How do you cover a greasy patch of protein when polar groups run along its edges? This site on the twitching motility protein PilI, from Propionivibrio, mixes hydrophobic side chains on strands and loops with asparagines, an aspartate and exposed backbone. A binder has to shield the former without leaving the latter short of hydrogen bonds.

The target sequence is: MGQRGSLSQFQTYLANRLAGAGSQPAAGLLGVLSGEERWLLPLQDSGEVVPPPPLTAVPLTRPWFAGIANIRGDLYAVTDFAAFCGKEATPRSGSARLLLVGPRQGNNCALLVGRMLGLRNIADLTPTDSETPPHAWVGQTFSDKEGCTWRMLDVRQLMADEGFMSVGS

The starting design, a helical minibinder of 85 residues, is: SEKEEELIEYLKVILELQKQIKKSGRIYNQQMLILFIRRLIYENAAEIAEFMENEEIAELLEEVMELMEELMERLAEAMEEAENQ

Predicted starting complex, target first:
């Protein structure tokens, strides 16, 4: 049981938030449902979340490349995140959202996800023992009180991933 | 042929996207999309080369390549300006 190390991680997280009072510290984690998997990303790594507008399909692209969105005159490359991870395509239901993830890196990139799960507090999550993740963009795994598993998403590593960049079929 | 029609549609979609990016003027903010388009062109290049005797395909590809070069040049300029800020 890694409770002693987990408490130290949480104590360090809280201390960093308090120490950053003169700037906007990381306030929390944004929860995202993609397929049946629960993902977390630091709120500071997320941009705007919008309902998906109609997408322009691009021929000769991978099935997980959902197309191009125009959001208030800005074009975004849209990746269906569940499909990118090898799961079934995200239903275009009323719960689906585009998570804009690129503006801090000077890019207009978006992830199509199945549902937003709201803000999560790292204090309510217990880090679990992690094997080496299969991709650099898959981070620390956590359990919540209901026993659900959450995975941290490293957006910077995702956008640098060769597979993510290889959109041609 | 059906393949030729597919390639023509592909090239027309690419060209329209390139024109929209150019018109927007926000090249730095569209870096990822520009790079996706370049990667997509590269990954389909061998297939397109098989059909270069089709004049419409050859003409569309030339226009796509000209715009790609222009967008890459503008992207380099925008990145240099961002570094000097």
């Amino acid at each position: 049981m890694g409770q002693r190390g987990s408490l130290s991680q949480f104590q360090t997280y809280l201390a960093n938030r308090l120490a950053g009072a003169g700037s906007q510290p990381a306030a929390g984690l944004l929860g995202v449902l993609s397929g049946e998997e629960r993902w977390l990303l630091p709120l500071q790594d997320s941009g705007e979340v919008v309902p998906p507008p109609p997408l322009t399909a691009v021929p000769l692209t991978r099935p997980w490349f959902a197309g191009i969105a125009n959001i208030r005159g800005d074009l975004y490359a849209v990746t269906d995140f569940a499909a990118f991870c090898g799961k079934e395509a995200t239903p275009r239901s009323g719960s689906a959202r585009l998570l804009l993830v690129g503006p801090r890196q000077g890019n207009n990139c978006a992830l199509l996800v199945g549902r937003m799960l709201g803000l999560r507090n790292i204090a309510d999550l217990t880090p679990t023992d992690s094997e080496t993740p299969p991709h650099a963009w898959v981070g620390q795994t956590f359990s919540d009180k209901e026993g659900c598993t959450w995975r941290m998403l490293d957006v910077r590593q995702l956008m640098a991933d060769e597979g993510f960049m290889s959109v041609g079929s | 042929s059906e393949k030729e029609e597919e390639l023509i549609e592909y090239l027309k979609v690419i060209l329209e996207l390139q024109k929209q990016i150019k018109k927007s003027g926000r090249i730095y903010n569209q870096q990822m999309l520009i790079l996706f388009i370049r990667r997509l062109i590269y990954e389909n290049a061998a297939e397109i080369a098989e059909f270069m005797e089709n004049e419409e395909i050859a003409e569309l590809l030339e226009e796509v390549m000209e715009l790609m070069e222009e967008l890459m040049e503008r992207l380099a300029e925008a990145m240099e300006e961002a570094e000097n800020q």

Every structure and binding outcome here is a computer prediction, with no laboratory measurement behind it. Each step mutates the parent sequence, meaning the best design so far, and is compared with it.

## Step 1: Position 43

What does reversing a charge on the binder's second helix, p.Glu43Lys, do? It is predicted to be harmless but no improvement, so the parent sequence stays. Glutamate hydrogen-bonds to the target's Ser166 and the backbone of Gly168, whereas lysine rests against Gly168 and Ser169. The exchange appears to be roughly even.

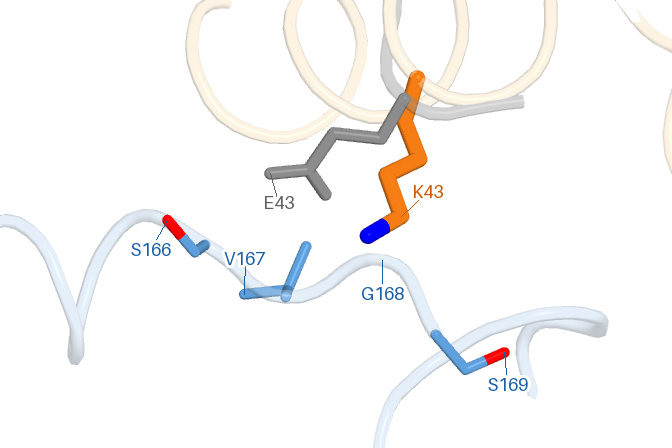
The p.Glu43Lys site, with the old side chain in gray, the new one in orange and target residues Ser166 to Ser169 in blue. Each close-up shows one of several predicted models, with close polar atoms joined by dashes; the text goes by what most predictions agree on, which may be fewer bonds.

## Step 2: Position 10

How does p.Tyr10Phe, which removes a hydroxyl from the first helix, fare? It scores above the parent sequence and is carried forward. Both rings lie against the target's Pro59 and Leu60, so the contacts alone do not explain the gain. Plausibly, these nonpolar partners suit a ring with no polar tip to satisfy.

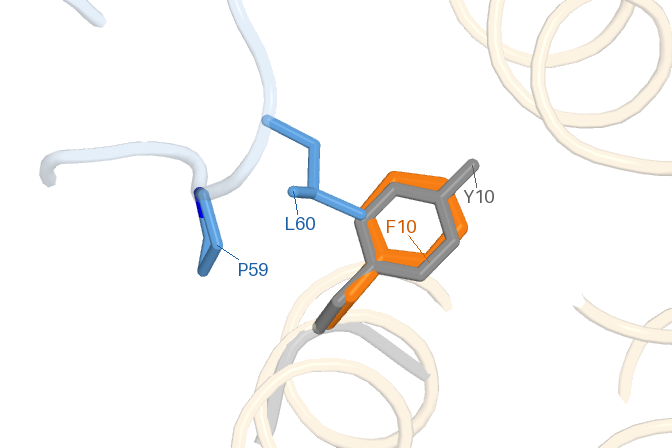
The p.Tyr10Phe site beside target Pro59 and Leu60.

## Step 3: Positions 17 and 40

What about p.Leu17Ile/p.Leu40Arg, spanning the first and second helices? The pair scores far below the parent sequence and is dropped. Leu17 sits against the target's Ile68, which isoleucine only grazes. Leu40 meets target Thr61 and Val167, while arginine keeps just Val167. Other contacts go too, including the salt bridge from binder Arg39 to target Glu162. Altered branching or a charge in a hydrophobic spot could be responsible, but neither is tested alone.

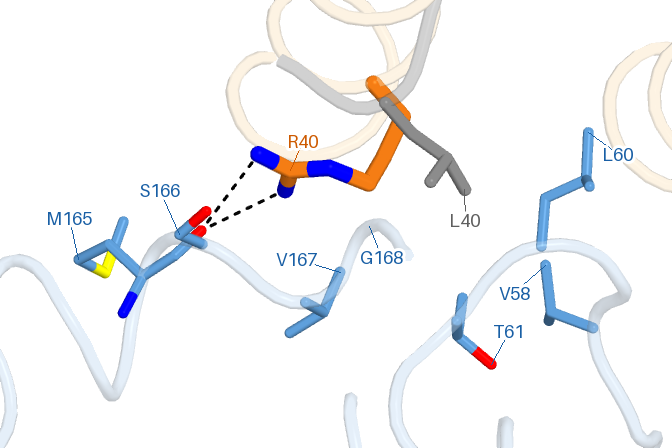
The p.Leu40Arg site, with target residues including Leu60, Thr61 and Val167.

## Step 4: Position 26

Does p.Arg26Leu, in the loop between those helices, make a difference? It is predicted to be harmful and is not kept. Arginine forms a salt bridge with the target's Asp74 and a hydrogen bond to the backbone of Gly73. Leucine's side chain can make neither and finds no lasting partner, which may contribute to the decline.

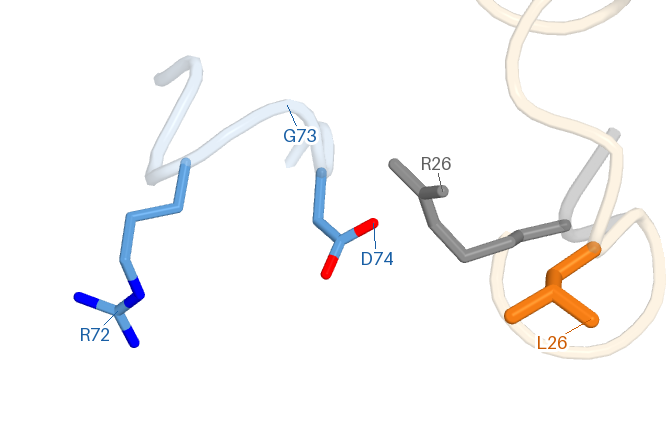
The p.Arg26Leu site with target Arg72, Gly73 and Asp74.

## Step 5: Position 9

What happens when p.Glu9Tyr adds an aromatic ring to the first helix? The variant scores level with the parent sequence, which stays in place. Either side chain leans on the target's Pro59, and the larger ring gains no new partner.

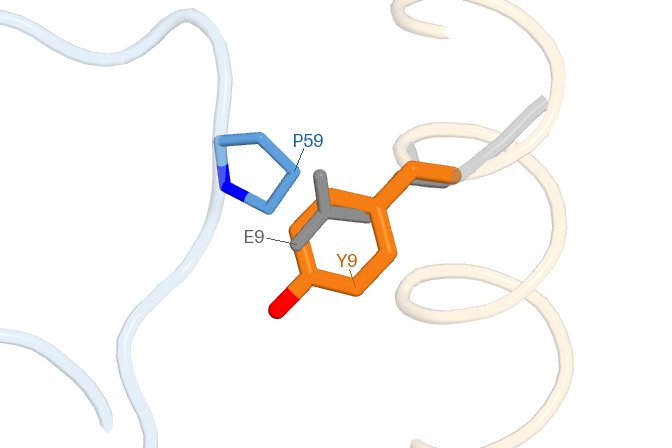
The p.Glu9Tyr site next to target Pro59.

## Step 6: Position 6

How does p.Glu6Trp, one turn earlier, turn out? This mutation is predicted to be very harmful and is discarded. Glutamate lies against the target's Leu60, but with tryptophan the binder can no longer be placed reliably on PilI. The bulky ring may not fit, though there are no trustworthy new contacts to confirm that.

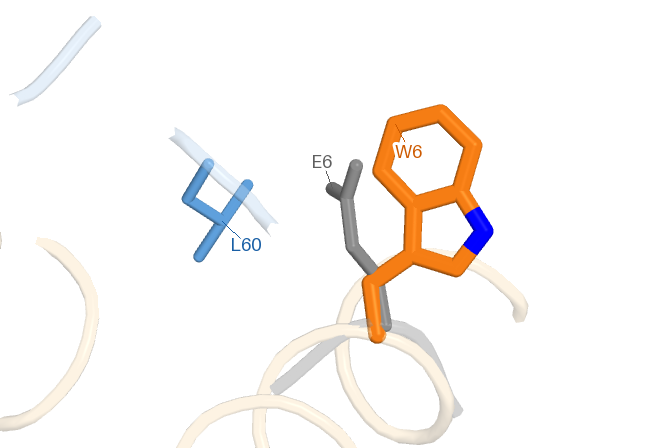
The p.Glu6Trp site with target Leu60.

## Step 7: Position 36

What follows from p.Phe36Ala in the middle of the second helix? The design scores far below the parent sequence, so phenylalanine remains. Its ring nestles among the target's Phe65, Ala77, Phe164, Met165 and Val167, while alanine holds on to none of them. Binder Tyr28 and Glu43 also lose interactions. A lone methyl group probably leaves this hydrophobic hollow unfilled.

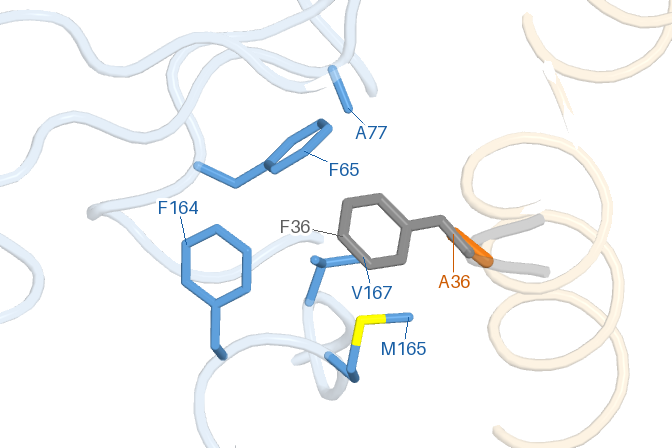
The p.Phe36Ala site among target Phe65, Ala77, Phe164, Met165 and Val167.

## Step 8: Positions 28 and 31

Do the new charges of p.Tyr28Glu/p.Gln31Lys, early in the second helix, matter? Together they are predicted to be harmless, with no gain, and are not adopted. Tyr28 touches the target's Gly106 and Gln31 its Asn107, whereas the replacements only brush that loop. Binder Arg26 also loses its salt bridge and hydrogen bond, so those bonds alone may not explain step 4.

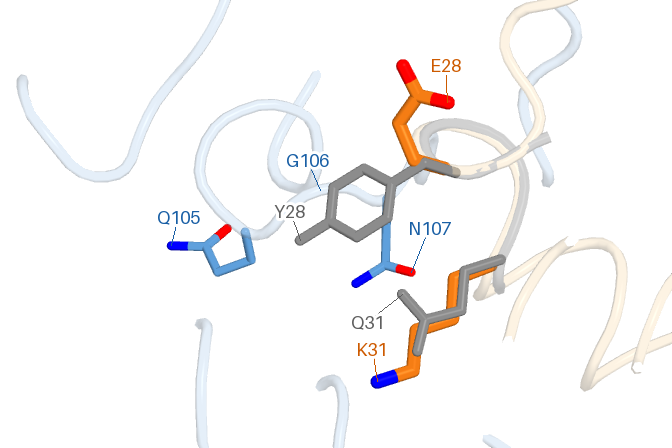
The p.Tyr28Glu/p.Gln31Lys sites by target Gln105, Gly106 and Asn107.

## Step 9: Position 30

What does p.Gln30Asn, shortening an amide on the second helix, change? It scores about the same as the parent sequence and is left behind. Both residues merely skim the target's Leu75, Gly106 and Asn108, so there seems to be little to lose.

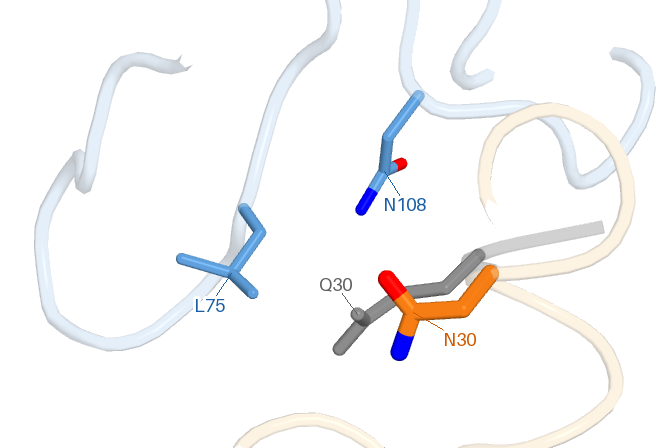
The p.Gln30Asn site near target Leu75 and Asn108.

## Step 10: Position 43 revisited

How does p.Glu43Lys fare now that the binder carries Phe10? This time it is predicted to be helpful, and it joins the parent sequence. Glutamate's hydrogen bond to the backbone of target Gly168 gives way to simple contact between lysine and that residue. This does not obviously explain the gain, but the result suggests that a mutation's value can depend on its background.

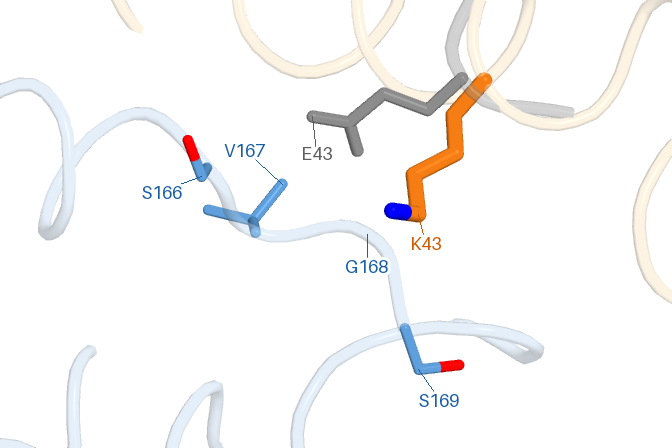
The p.Glu43Lys site alongside target Ser166, Val167, Gly168 and Ser169.

## Step 11: Positions 32 and 33

What comes of changing neighbours on the second helix with p.Met32Ser/p.Leu33Ile? The pair scores above the parent sequence, and both mutations are kept. Serine gives up methionine's contacts with the target's Cys109, Met159 and Met165, but stays against Asn107 and hydrogen-bonds to the backbone of Asn108. Where leucine touches target Ile68 and Leu75, isoleucine reaches Leu75, Tyr76, Ala77 and Asn108.

The effects spread. Binder Leu17 and Ile21 gain contact with target Leu75, while binder Tyr28 leaves Gly106, Asn29 loses its backbone-to-backbone bond with Asn108, and Phe36 parts from Met165. The binder seems to settle more closely around the target's Leu75, though neither mutation can take the credit alone.

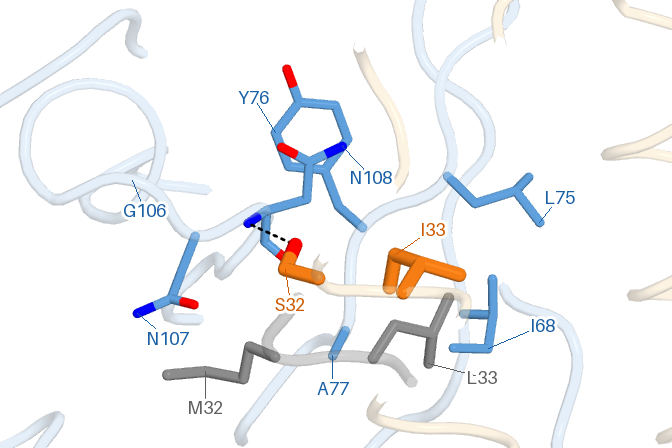
The p.Met32Ser/p.Leu33Ile sites, with target residues including Leu75, Tyr76, Ala77, Asn107 and Asn108.

## Step 12: Position 20

Does turning an amide into an acid on the first helix, p.Gln20Glu, shift the result? It is predicted to be neutral, and the parent sequence stands. Glutamine hardly reaches the target's Asn70 and Leu75, while glutamate hydrogen-bonds to the former and rests on the latter. The cost of drawing a charge out of water may offset the new bond.

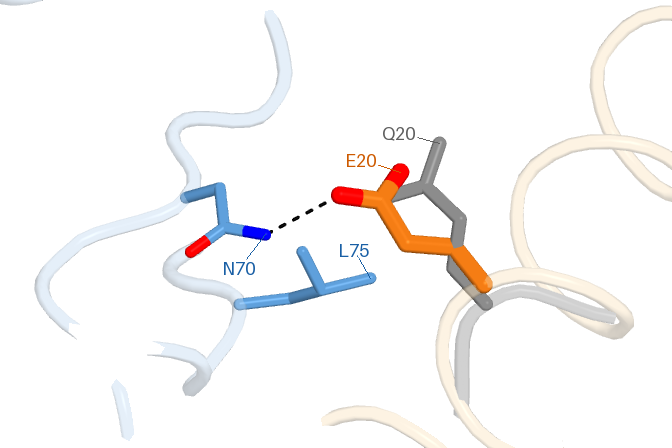
The p.Gln20Glu site with target Asn70 and Leu75.

## Step 13: Position 36 revisited

What if p.Phe36Glu replaces the second helix's phenylalanine with an acid? The variant scores on a par with the parent sequence and is not taken up. By now the ring touches only the target's Phe65 and Val167. Glutamate retains Val167, and binder Lys43 picks up target Ser169. Its longer chain may supply packing that alanine cannot, or the position may matter less since step 11.

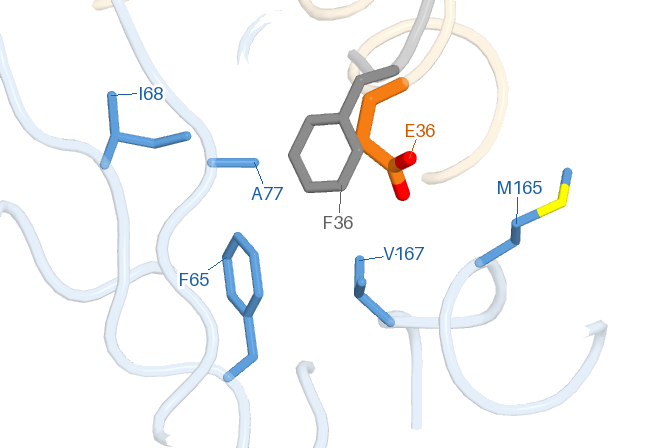
The p.Phe36Glu site, with target residues including Phe65, Ala77 and Val167.

## Step 14: Positions 9 and 10

How does the first helix respond to p.Glu9Ile/p.Phe10Asp? The combination is predicted to be severely harmful and is rejected. In the parent sequence, Glu9 meets the target's Pro59, and Phe10 covers Val58, Pro59 and Leu60. The variant has no dependable placement on the target. Putting a charge against that nonpolar loop is the likelier cause, but isoleucine's role is not separated out.

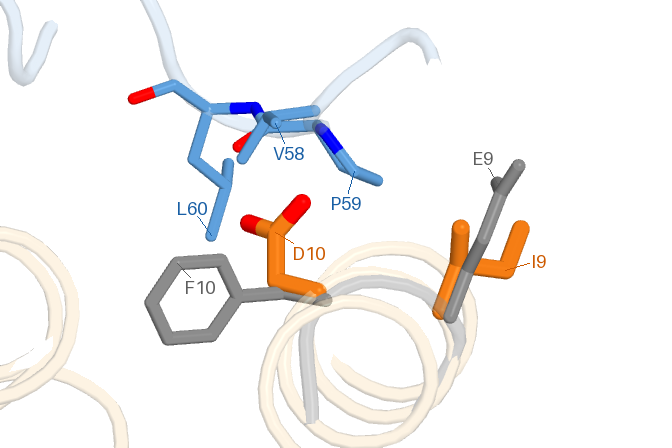
The p.Glu9Ile/p.Phe10Asp variant laid onto the parent's pose, with target Val58, Pro59 and Leu60.

## Step 15: Position 10 revisited

What does restoring the hydroxyl with p.Phe10Tyr do? It scores below the parent sequence, so Phe10 stays. Tyrosine keeps the target's Pro59 and Leu60 but misses Val58, and binder Leu40 loses touch with target Thr61. As in step 2, a wholly nonpolar ring appears to suit this loop better.

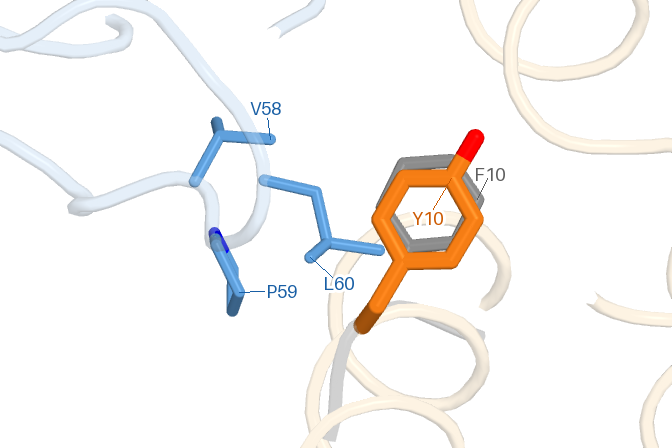
The p.Phe10Tyr site against target Val58, Pro59 and Leu60.

## Step 16: Positions 52 and 66

What is the effect of p.Met52Leu/p.Glu66Asp, in a binder loop and the third helix? The pair is predicted to be harmless, without benefit, and the parent sequence is retained. Neither position engages PilI consistently before or after, which fits the unchanged result.

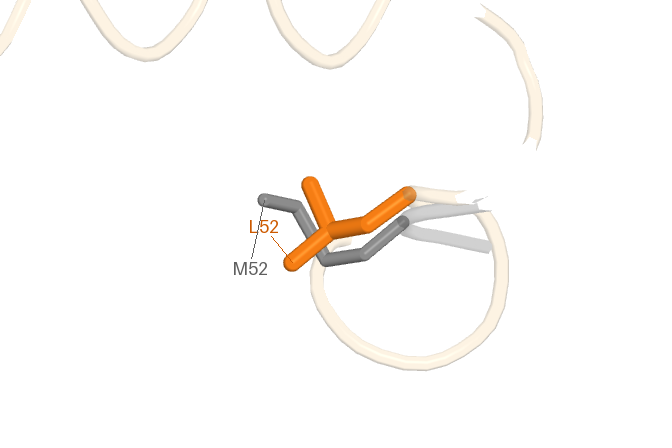
The p.Met52Leu site, with no target residue near enough to draw.

## What the predictions favor

The best design carries p.Tyr10Phe/p.Met32Ser/p.Leu33Ile/p.Glu43Lys. It scores far above the starting design, and its interface is predicted with confidence.

Its sequence is: SEKEEELIEFLKVILELQKQIKKSGRIYNQQSIILFIRRLIYKNAAEIAEFMENEEIAELLEEVMELMEELMERLAEAMEEAENQ

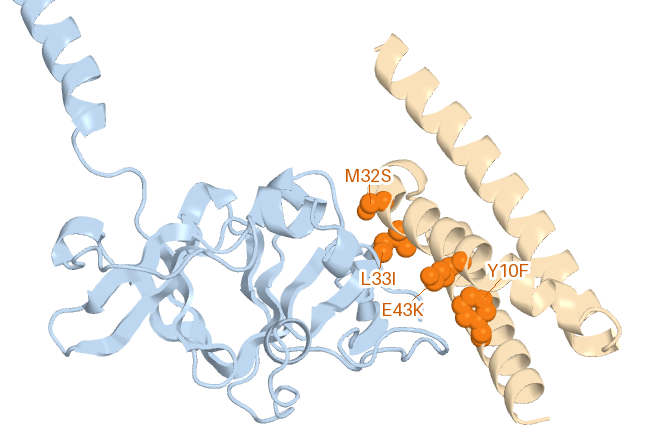
The final complex, with the target in pale blue, the binder in pale orange and side chains that differ from the start as orange spheres.

The predictions favor a binder that covers two hydrophobic areas. On the target's Val58 to Leu60 loop, they prefer phenylalanine to tyrosine at binder position 10, accompanied by Glu6, Glu9 and Val13. Around target Leu75, they favor the aliphatic cluster of binder Leu17, Ile21 and Ile33, with the small, polar Ser32 bonding to the neighbouring target backbone. Binder Phe36 and Leu40 extend the nonpolar face. At the edges, the favored residues are basic: Arg26 opposite target Asp74 and, in the later background, Lys43 beside target Gly168.

The changes to avoid are tryptophan at binder position 6, leucine at 26 and alanine at 36, although glutamate at 36 is tolerated in a later design. The pairs p.Leu17Ile/p.Leu40Arg and p.Glu9Ile/p.Phe10Asp, each of which puts a charge on the nonpolar face, are strongly disfavored too. Extra polar bonds do not guarantee better predicted binding here, and well-fitted hydrophobic contact appears to be the safer foundation.